Student: The target is a bacterial zinc-dependent peptidase: MIGVFQQESLKLFNIVEGVTKKYLNQSSRHAGFFRLPPNSHNLLRKQYNAITILNHIAAKNKVNFDIKVALVDVDIYIRNMNFIFGLADPSKKTALVSTYRLTGNKMEEHISKEVIHEIGHLLGLRHCSNSKCVMHFSNTLNDTKNKDITFCKDCRKKIG

The starting minibinder is: MINISVEEFVRLAKEQGIKIEDEEQALKDVKAFFKAIEFNVKNGGKKLTISEMISLYKKFPYMN

The predicted pose of the binder on its target:
């Protein structure tokens, strides 16, 4: 069971539920909306610290989910990177996806790929060298556009 | 830009306690990491010390 958390501005549950069922055969539930923790905001960068947000979601314990996925519409980073699209923490069974840079006429497709990618990390997958695999590392939105939403055969074998 | 080879970075990562069970895969992983670092610097990011690279590499398998 996947718990889906969203920043108050987003209405993405139906998209996330659809793709997790279709591509992972996993049920999802709307786990509620949340406000960004104020200490995640870096005013100078105009960005939000992804680790701080992820830890905030990981600490939510109202319902036992197998996996927690949080979506935000702000730009996120980790120390020493200009930005990231998403972050996973397998030890906390929690992932974070930012929609801020996943834009354009296929925005929902880009968001779906990033959600599947971060859940792939929670399932034990590392990055894949196959540029068509959803587990391929994206430096840019074009990298996300060019990869498929599916796991390649090698990655699929690793998760069973 | 990066003054350390992929092979030498893998050796240093092992010294810092990062578990590497498949050396061939680790070389591929570090090549991808170096490309991500180089792209980051090219787009205005700071040049990282080797210690900062090791610290960031601990998170690299879990980010996109």
């Amino acid at each position: 069971m996947i718990g889906v958390f969203q920043q108050e501005s987003l209405k993405l549950f139906n998209i996330v539920e659809g793709v997790t069922k279709k591509y992972l055969n996993q049920s999802s539930r709307h786990a509620g909306f949340f406000r960004l923790p104020p200490n995640s905001h870096n005013l100078l960068r105009k960005q939000y610290n992804a680790i701080t947000i992820l830890n905030h979601i990981a600490a939510k314990n109202k319902v036992n989910f197998d996996i927690k996925v949080a979506l935000v519409d702000v730009d996120i980073y980790i120390r020493n990177m200009n930005f990231i699209f998403g972050l996973a923490d397998p030890s906390k069974k929690t992932a974070l996806v930012s929609t801020y840079r996943l834009t354009g006429n296929k925005m929902e497709e880009h968001i779906s790929k990033e959600v599947i990618h971060e859940i792939g990390h929670l399932l034990g997958l590392r990055h894949c060298s196959n540029s068509k695999c959803v587990m391929h590392f994206s430096n840019t939105l074009n990298d996300t556009k060019n990869k498929d939403i599916t796991f390649c055969k090698d990655c699929r074998k690793k998760i069973g | 830009m990066i003054n350390i080879s992929v092979e030498e970075f893998v050796r240093l990562a092992k010294e810092q306690g990062i578990k590497i069970e498949d050396e061939e895969q680790a070389l591929k992983d570090v090549k991808a990491f170096f490309k991500a670092i180089e792209f980051n610097v090219k787009n205005g990011g700071k040049k990282l010390t080797i210690s900062e690279m090791i610290s960031l590499y601990k998170k690299f398998p879990y980010m996109n």

How does it sit?

Tutor: Its second helix meets target Asn82 and Phe137, its third covers target Ile78 and Met81, and its tail reaches target His117 and His127. All structures and outcomes here are computed predictions about the interface, not measurements. Each mutant alters the template, the best binder so far.

Student: Binder Leu48 rests on target Asn80, which binder Glu52 grazes. Do leucine 48 to phenylalanine and glutamate 52 to alanine improve the template?

Tutor: No, they are a predicted step backward. The contacts persist and don't explain why.

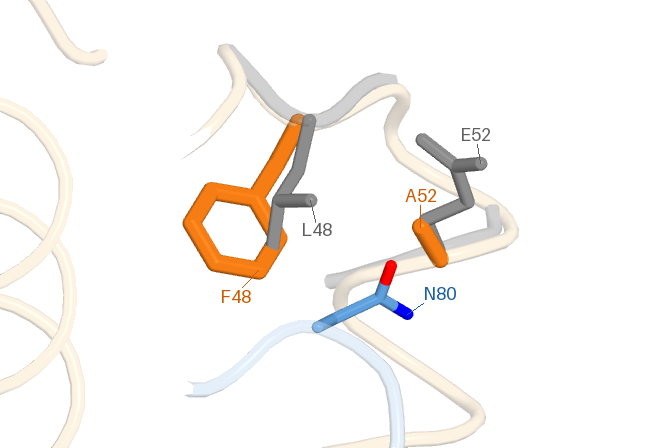
Leucine 48 to phenylalanine and glutamate 52 to alanine beside target Asn80, with old side chains gray, new ones orange and target residues blue. Only one of the repeated predictions is pictured each time, with dashes for its possible hydrogen bonds; the text goes by what most predictions agree on, which may be fewer bonds.

Student: Binder Asn40 hydrogen-bonds to target Asn80 and Asn82, and binder Pro61 meets target His121 and Arg126. Would asparagine 40 to aspartate, proline 61 to isoleucine and, off the interface, isoleucine 50 to threonine hurt?

Tutor: No, they should help, and this becomes the template. Hydrogen bonds to target Asn80 and His121 go, but Ile61 still touches target Arg126, while binder Tyr62 and Met63 gain packing on target His121 and Leu87, respectively. The tail may settle better, though no single swap earns the credit.

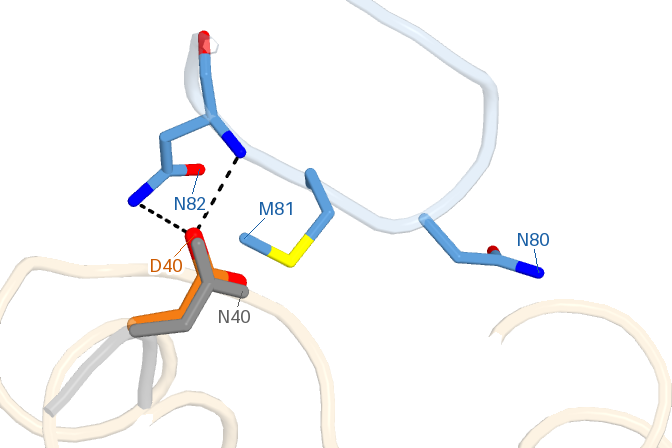
Asparagine 40 to aspartate beside target Asn80, Met81 and Asn82.

Student: Binder Lys28 brushes target Ser129. Is lysine 28 to asparagine neutral when paired with isoleucine 61 to histidine, against target Arg126?

Tutor: No, it's predicted to be detrimental. His61 hydrogen-bonds to target His121 and Arg126, but binder Met63 loses target Leu87 and His117, perhaps a greater cost.

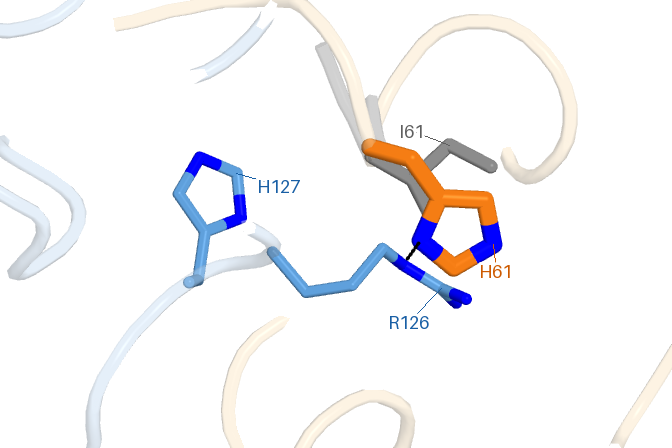
Isoleucine 61 to histidine beside target Arg126 and His127.

Student: Binder Met63 nestles among target Ile78, Ile84, Leu87 and Phe137. Does methionine 63 to tryptophan, with lysine 28 to glutamate, gain or lose affinity?

Tutor: It loses much predicted affinity. Trp63 keeps those neighbors, but its backbone bond to target His117 disappears. The bulky ring may displace the tail.

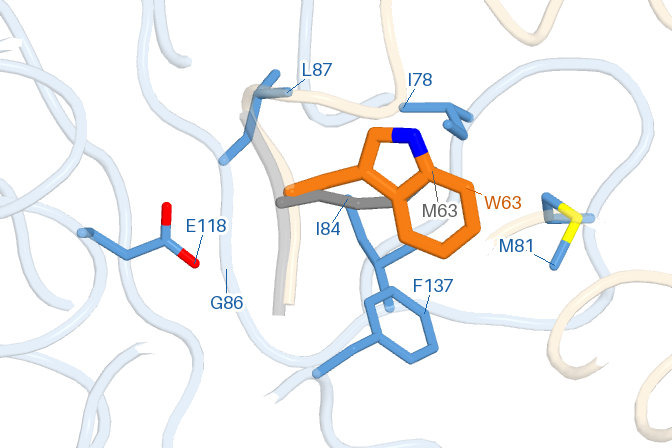
Methionine 63 to tryptophan among target Ile78, Met81, Ile84, Leu87 and Phe137.

Student: How would you classify methionine 63 to serine in that pocket, plus lysine 46 to glutamate, which skims target Asn80?

Tutor: Predicted binding is greatly decreased. Glu46 has no lasting contact, and Ser63 makes only backbone hydrogen bonds. Serine is probably too small and polar for this greasy pocket.

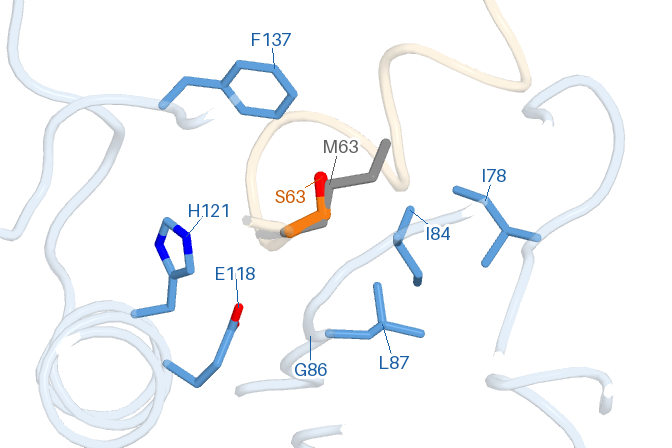
Methionine 63 to serine among target Ile78, Ile84, Leu87 and Phe137.

Student: Binder Ala32 has no stable partner, while binder Asp40 meets target Met81 and Asn82. Are alanine 32 to threonine and aspartate 40 to asparagine an improvement?

Tutor: Yes, a predicted improvement, and both enter the template. Thr32 reaches target Phe137, and Asn40 regains the backbone of target Asn80, plausibly because an amide can donate hydrogen bonds that aspartate cannot. Either could be responsible.

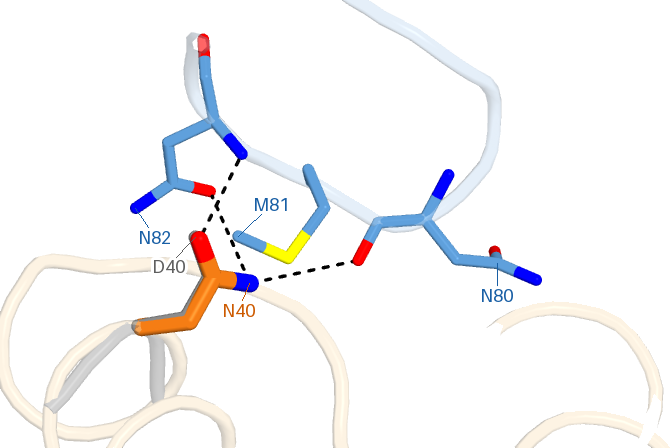
Aspartate 40 to asparagine beside target Asn80, Met81 and Asn82.

Student: Binder Gln25 bonds to the backbone of target His127, and binder Phe60 lies against target His127 and Phe137. Would glutamine 25 to phenylalanine and phenylalanine 60 to methionine hurt?

Tutor: Yes, they're predicted to hurt badly. Phe25 loses that bond and merely grazes target Lys158. Met60 keeps the same neighbors, but may fit their rings less well than an aromatic does.

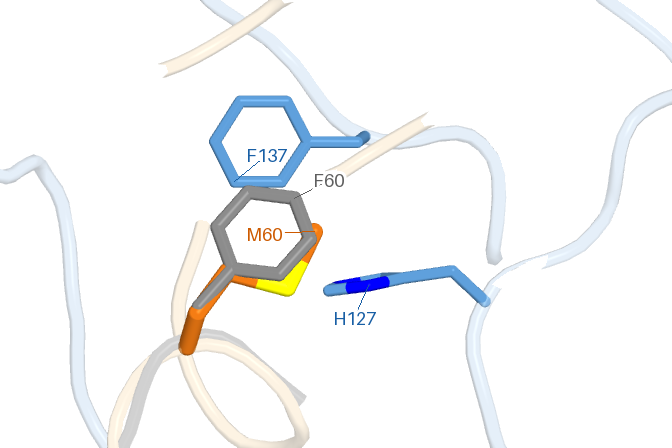
Phenylalanine 60 to methionine beside target His127 and Phe137.

Student: Binder Asn43 bonds through its backbone to target Asn82. Is asparagine 43 to threonine neutral, together with lysine 46 to arginine and phenylalanine 60 to glutamate?

Tutor: No, it's modelled as very detrimental. Thr43 and Arg46 hydrogen-bond to target Asn82 and Asn80, respectively, but Glu60 abandons target His127 and Phe137. Charge probably suits that aromatic patch poorly.

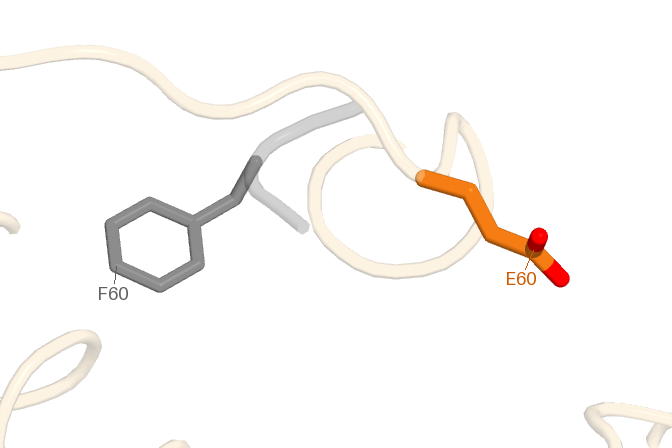
Phenylalanine 60 to glutamate, with the old binder laid onto the new pose.

Student: Binder Asn64 hydrogen-bonds to the backbones of target Phe85, Gly86 and Ser138, and binder Leu56 covers target Ile78 and Met81. Do asparagine 64 to lysine and leucine 56 to isoleucine gain or lose affinity?

Tutor: Predicted affinity falls sharply. Lys64 forms a salt bridge with target Glu114, but approaches the like charge of target Lys147 and gives up the amide's bonds. Ile56 slips off target Ile78. Any of these drawbacks could matter.

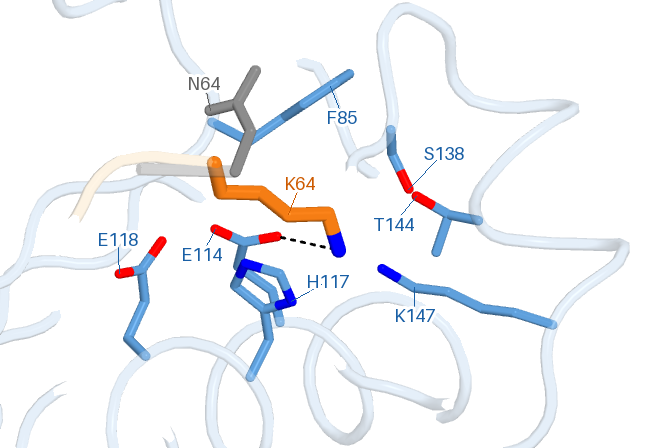
Asparagine 64 to lysine near target Glu114, Ser138 and Lys147.

Student: At those sites facing target Asn80, Arg126 and Ser138, how would you classify leucine 48 to valine, isoleucine 61 to valine and asparagine 64 to histidine?

Tutor: Computed binding is decreased. The valines keep their partners, and His64 bonds to target Glu114, Ser138 and Lys147. Losing side-chain bonds to target Phe85 and Gly86 may outweigh that.

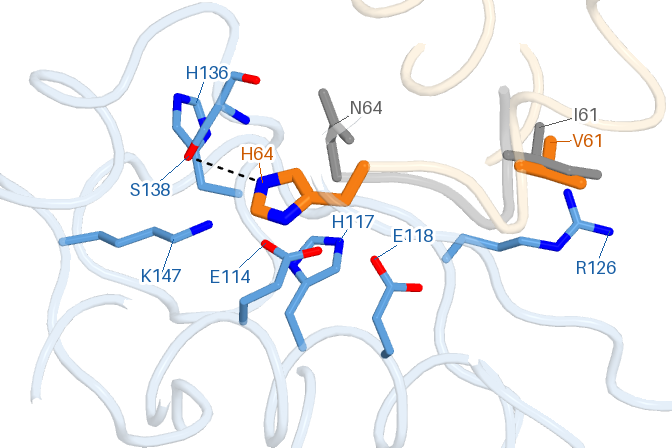
Asparagine 64 to histidine and isoleucine 61 to valine near target Glu114, Arg126, Ser138 and Lys147.

Student: Binder Ala36 touches target Phe137, and binder Lys59 touches target Ile51 and Ile78. Do alanine 36 to serine, lysine 59 to leucine and isoleucine 61 to leucine improve things?

Tutor: No, the prediction is roughly equal, so the template stays. Packing is preserved, and Ser36 bonds to target Asn139. Leucine may stand in for lysine's hydrocarbon stem.

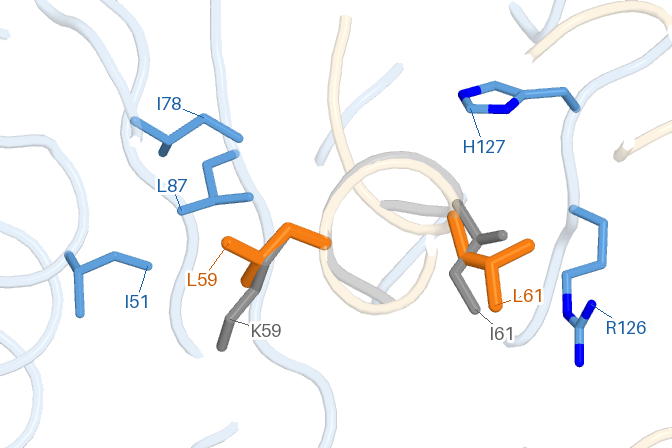
Lysine 59 to leucine and isoleucine 61 to leucine near target Ile51, Ile78 and Arg126.

Student: Would isoleucine 61 to asparagine, methionine 63 to glutamine and asparagine 64 to isoleucine hurt, along the stretch touching target Arg126, Leu87 and Phe85?

Tutor: Yes, they're expected to hurt. The tail apparently shifts: Asn61 bonds to target His127, Gln63 to target Ala88, and Ile64 moves onto target Ile78, Met81 and Ile84, sacrificing much of the terminal hydrogen bonding.

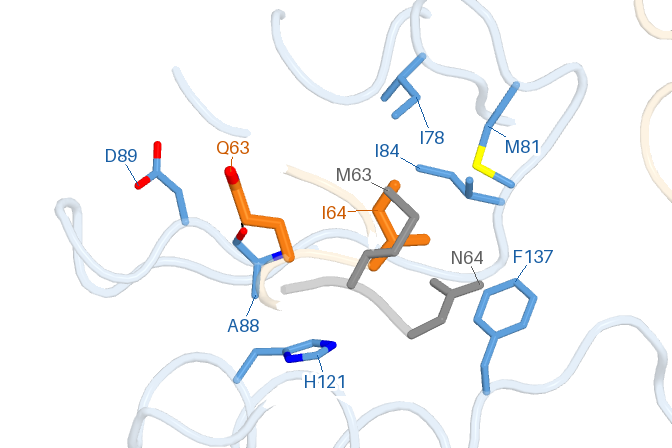
Asparagine 64 to isoleucine and methionine 63 to glutamine near target Ile78, Met81 and Ala88, with the old binder laid onto the new pose.

Student: Are alanine 36 to glutamate, against target Phe137, and leucine 56 to lysine and lysine 59 to arginine, both against target Ile78, neutral?

Tutor: No, they're predicted to be severely detrimental, with no reliable binding arrangement. Placing charges against hydrophobic surfaces is a possible cause.

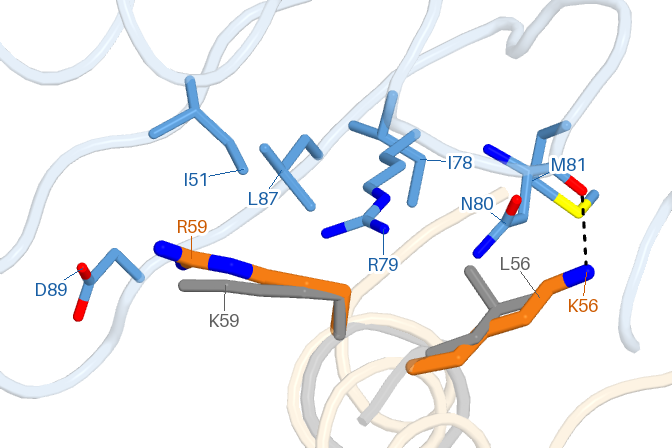
Lysine 59 to arginine and leucine 56 to lysine near target Ile51, Ile78 and Met81.

Student: Binder Tyr62 leans on target Ala88, Pro90 and His121. Does tyrosine 62 to leucine, with isoleucine 61 to leucine and asparagine 64 to aspartate, gain or lose affinity?

Tutor: It loses predicted affinity. Leu62 keeps its backbone bond to target Ala88 but not the packing there. Asp64 pairs with target Lys147, yet may be repelled by target Glu114.

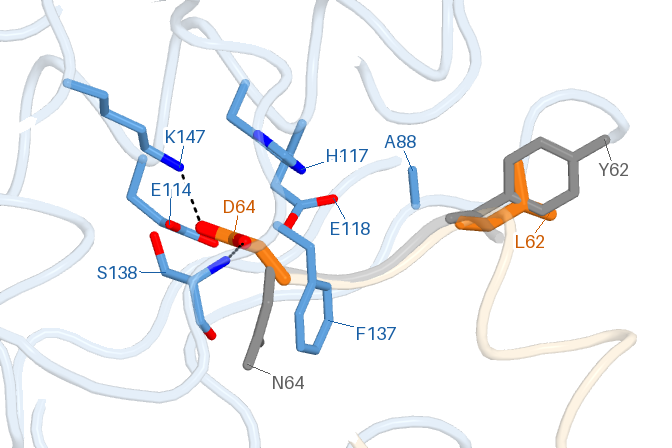
Asparagine 64 to aspartate and tyrosine 62 to leucine near target Ala88, Glu114 and Lys147.

Student: Binder Phe39 covers target Asn139 and Thr140. How would you classify phenylalanine 39 to asparagine, with asparagine 40 to tyrosine and tyrosine 62 to glycine?

Tutor: Expected binding is greatly decreased, and the placement is too uncertain to read contacts. Stripping away the original aromatic packing may contribute.

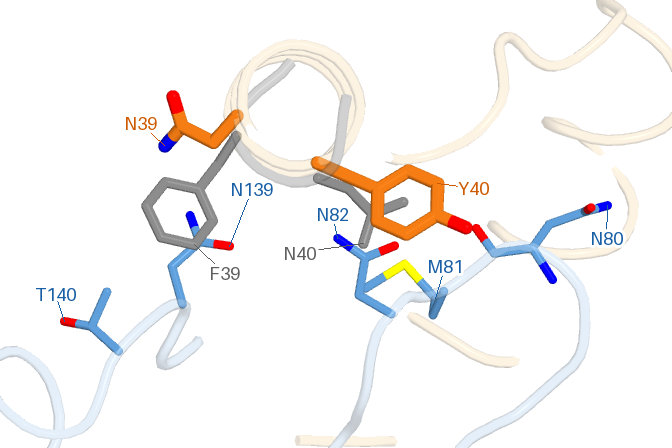
Asparagine 40 to tyrosine and phenylalanine 39 to asparagine, laid onto the earlier pose near target Asn82, Asn139 and Thr140.

Student: Do glutamate 52 to phenylalanine, near target Asn80, and tyrosine 62 to lysine, against target Pro90, improve the template?

Tutor: No, they are a large predicted step backward. No trustworthy pose emerges, so blaming the lost tyrosine ring remains a guess.

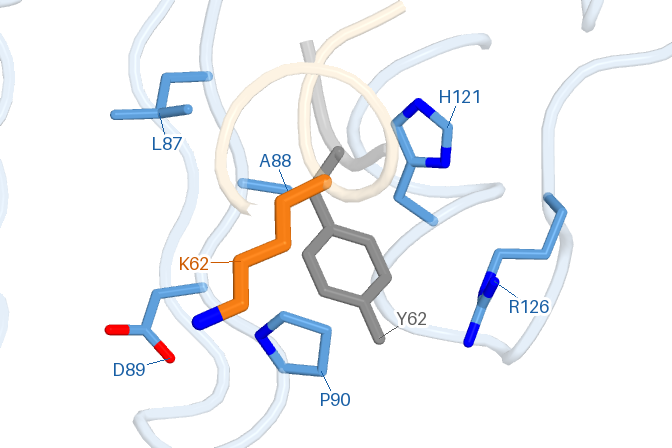
Tyrosine 62 to lysine, laid onto the earlier pose near target Ala88, Pro90 and His121.

Student: Would asparagine 40 to phenylalanine and glutamate 52 to tyrosine hurt, both facing the loop around target Asn80?

Tutor: Yes, predicted binding suffers heavily. Tyr52 bonds to target Arg79 and Asn80, and Phe40 reaches target Phe83. That probably cannot repay the lost amide bonds to target Asn80 and Asn82.

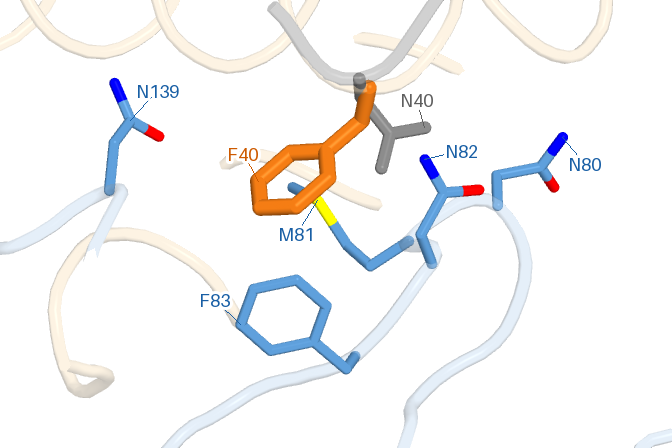
Asparagine 40 to phenylalanine beside target Asn80, Met81, Asn82 and Phe83.

Student: Neither binder Ile18 nor Val30 consistently touches the target. Are isoleucine 18 to valine and valine 30 to threonine neutral?

Tutor: No, they're predicted to be beneficial, and both join the template. Neither gains a contact, although binder Leu56 now reaches target Asn80. The contacts leave the gain largely unexplained.

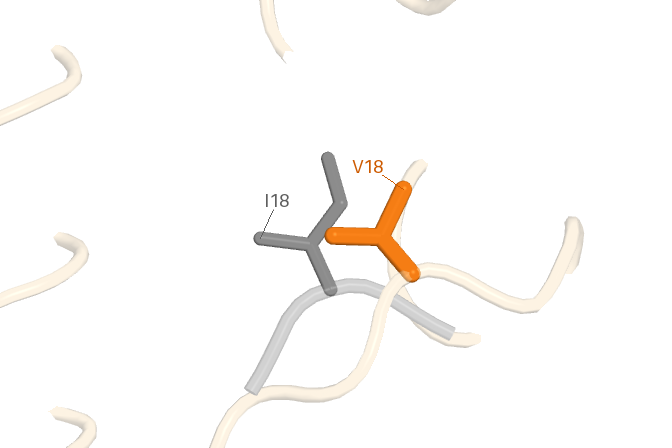
Isoleucine 18 to valine, with no target residue close enough to draw.

Student: Do leucine 48 to phenylalanine, on target Asn80, and methionine 63 to phenylalanine, among target Ile78, Leu87 and Phe137, gain or lose affinity?

Tutor: Modelled affinity drops steeply. Phe63 adds target Met81 and Ile84 but, like tryptophan, loses the backbone bond to target His117. Nearby packing also loosens, suggesting crowding.

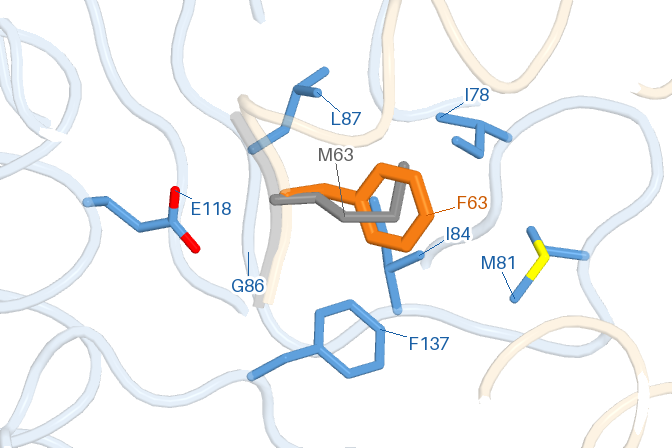
Methionine 63 to phenylalanine among target Ile78, Met81, Ile84, Leu87 and Phe137.

Student: Which design is best overall?

Tutor: The template carrying Val18, Thr30, Thr32, Thr50 and Ile61, with Asn40 restored. It has a confidently modelled interface and is predicted to bind far better than the start: MINISVEEFVRLAKEQGVKIEDEEQALKDTKTFFKAIEFNVKNGGKKLTTSEMISLYKKFIYMN

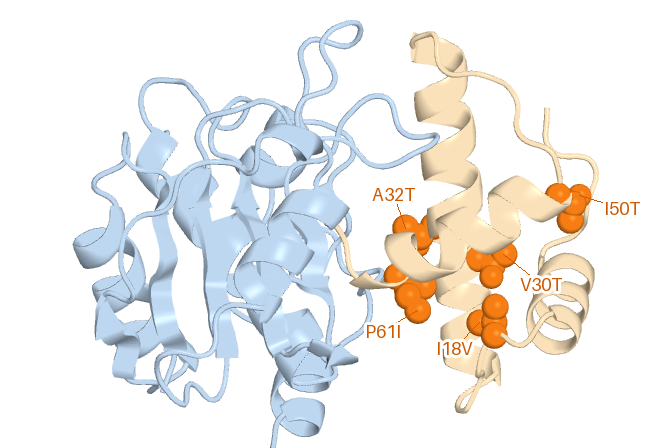
The final complex, with target pale blue, binder pale orange and side chains differing from the start as orange spheres.

Student: What does this target want from a binder?

Tutor: Swaps came in groups, so individual preferences are inferred. The predictions favor flexible, hydrophobic Met63 against target Ile78, Leu87 and Phe137, and neutral amides at binder positions 40 and 64 to bond with the target's backbone. They favor keeping binder aromatics Phe39, Phe60 and Tyr62, aliphatic Leu56 and Ile61, and small side chains at binder positions 32 and 36 beside target Phe137.

On the binder, they disfavor rings at 40 or 63, polar replacements at 63, and charge at 56, 60, 62 or 64. Extra contacts rarely appear to compensate for disturbing the tail's fit.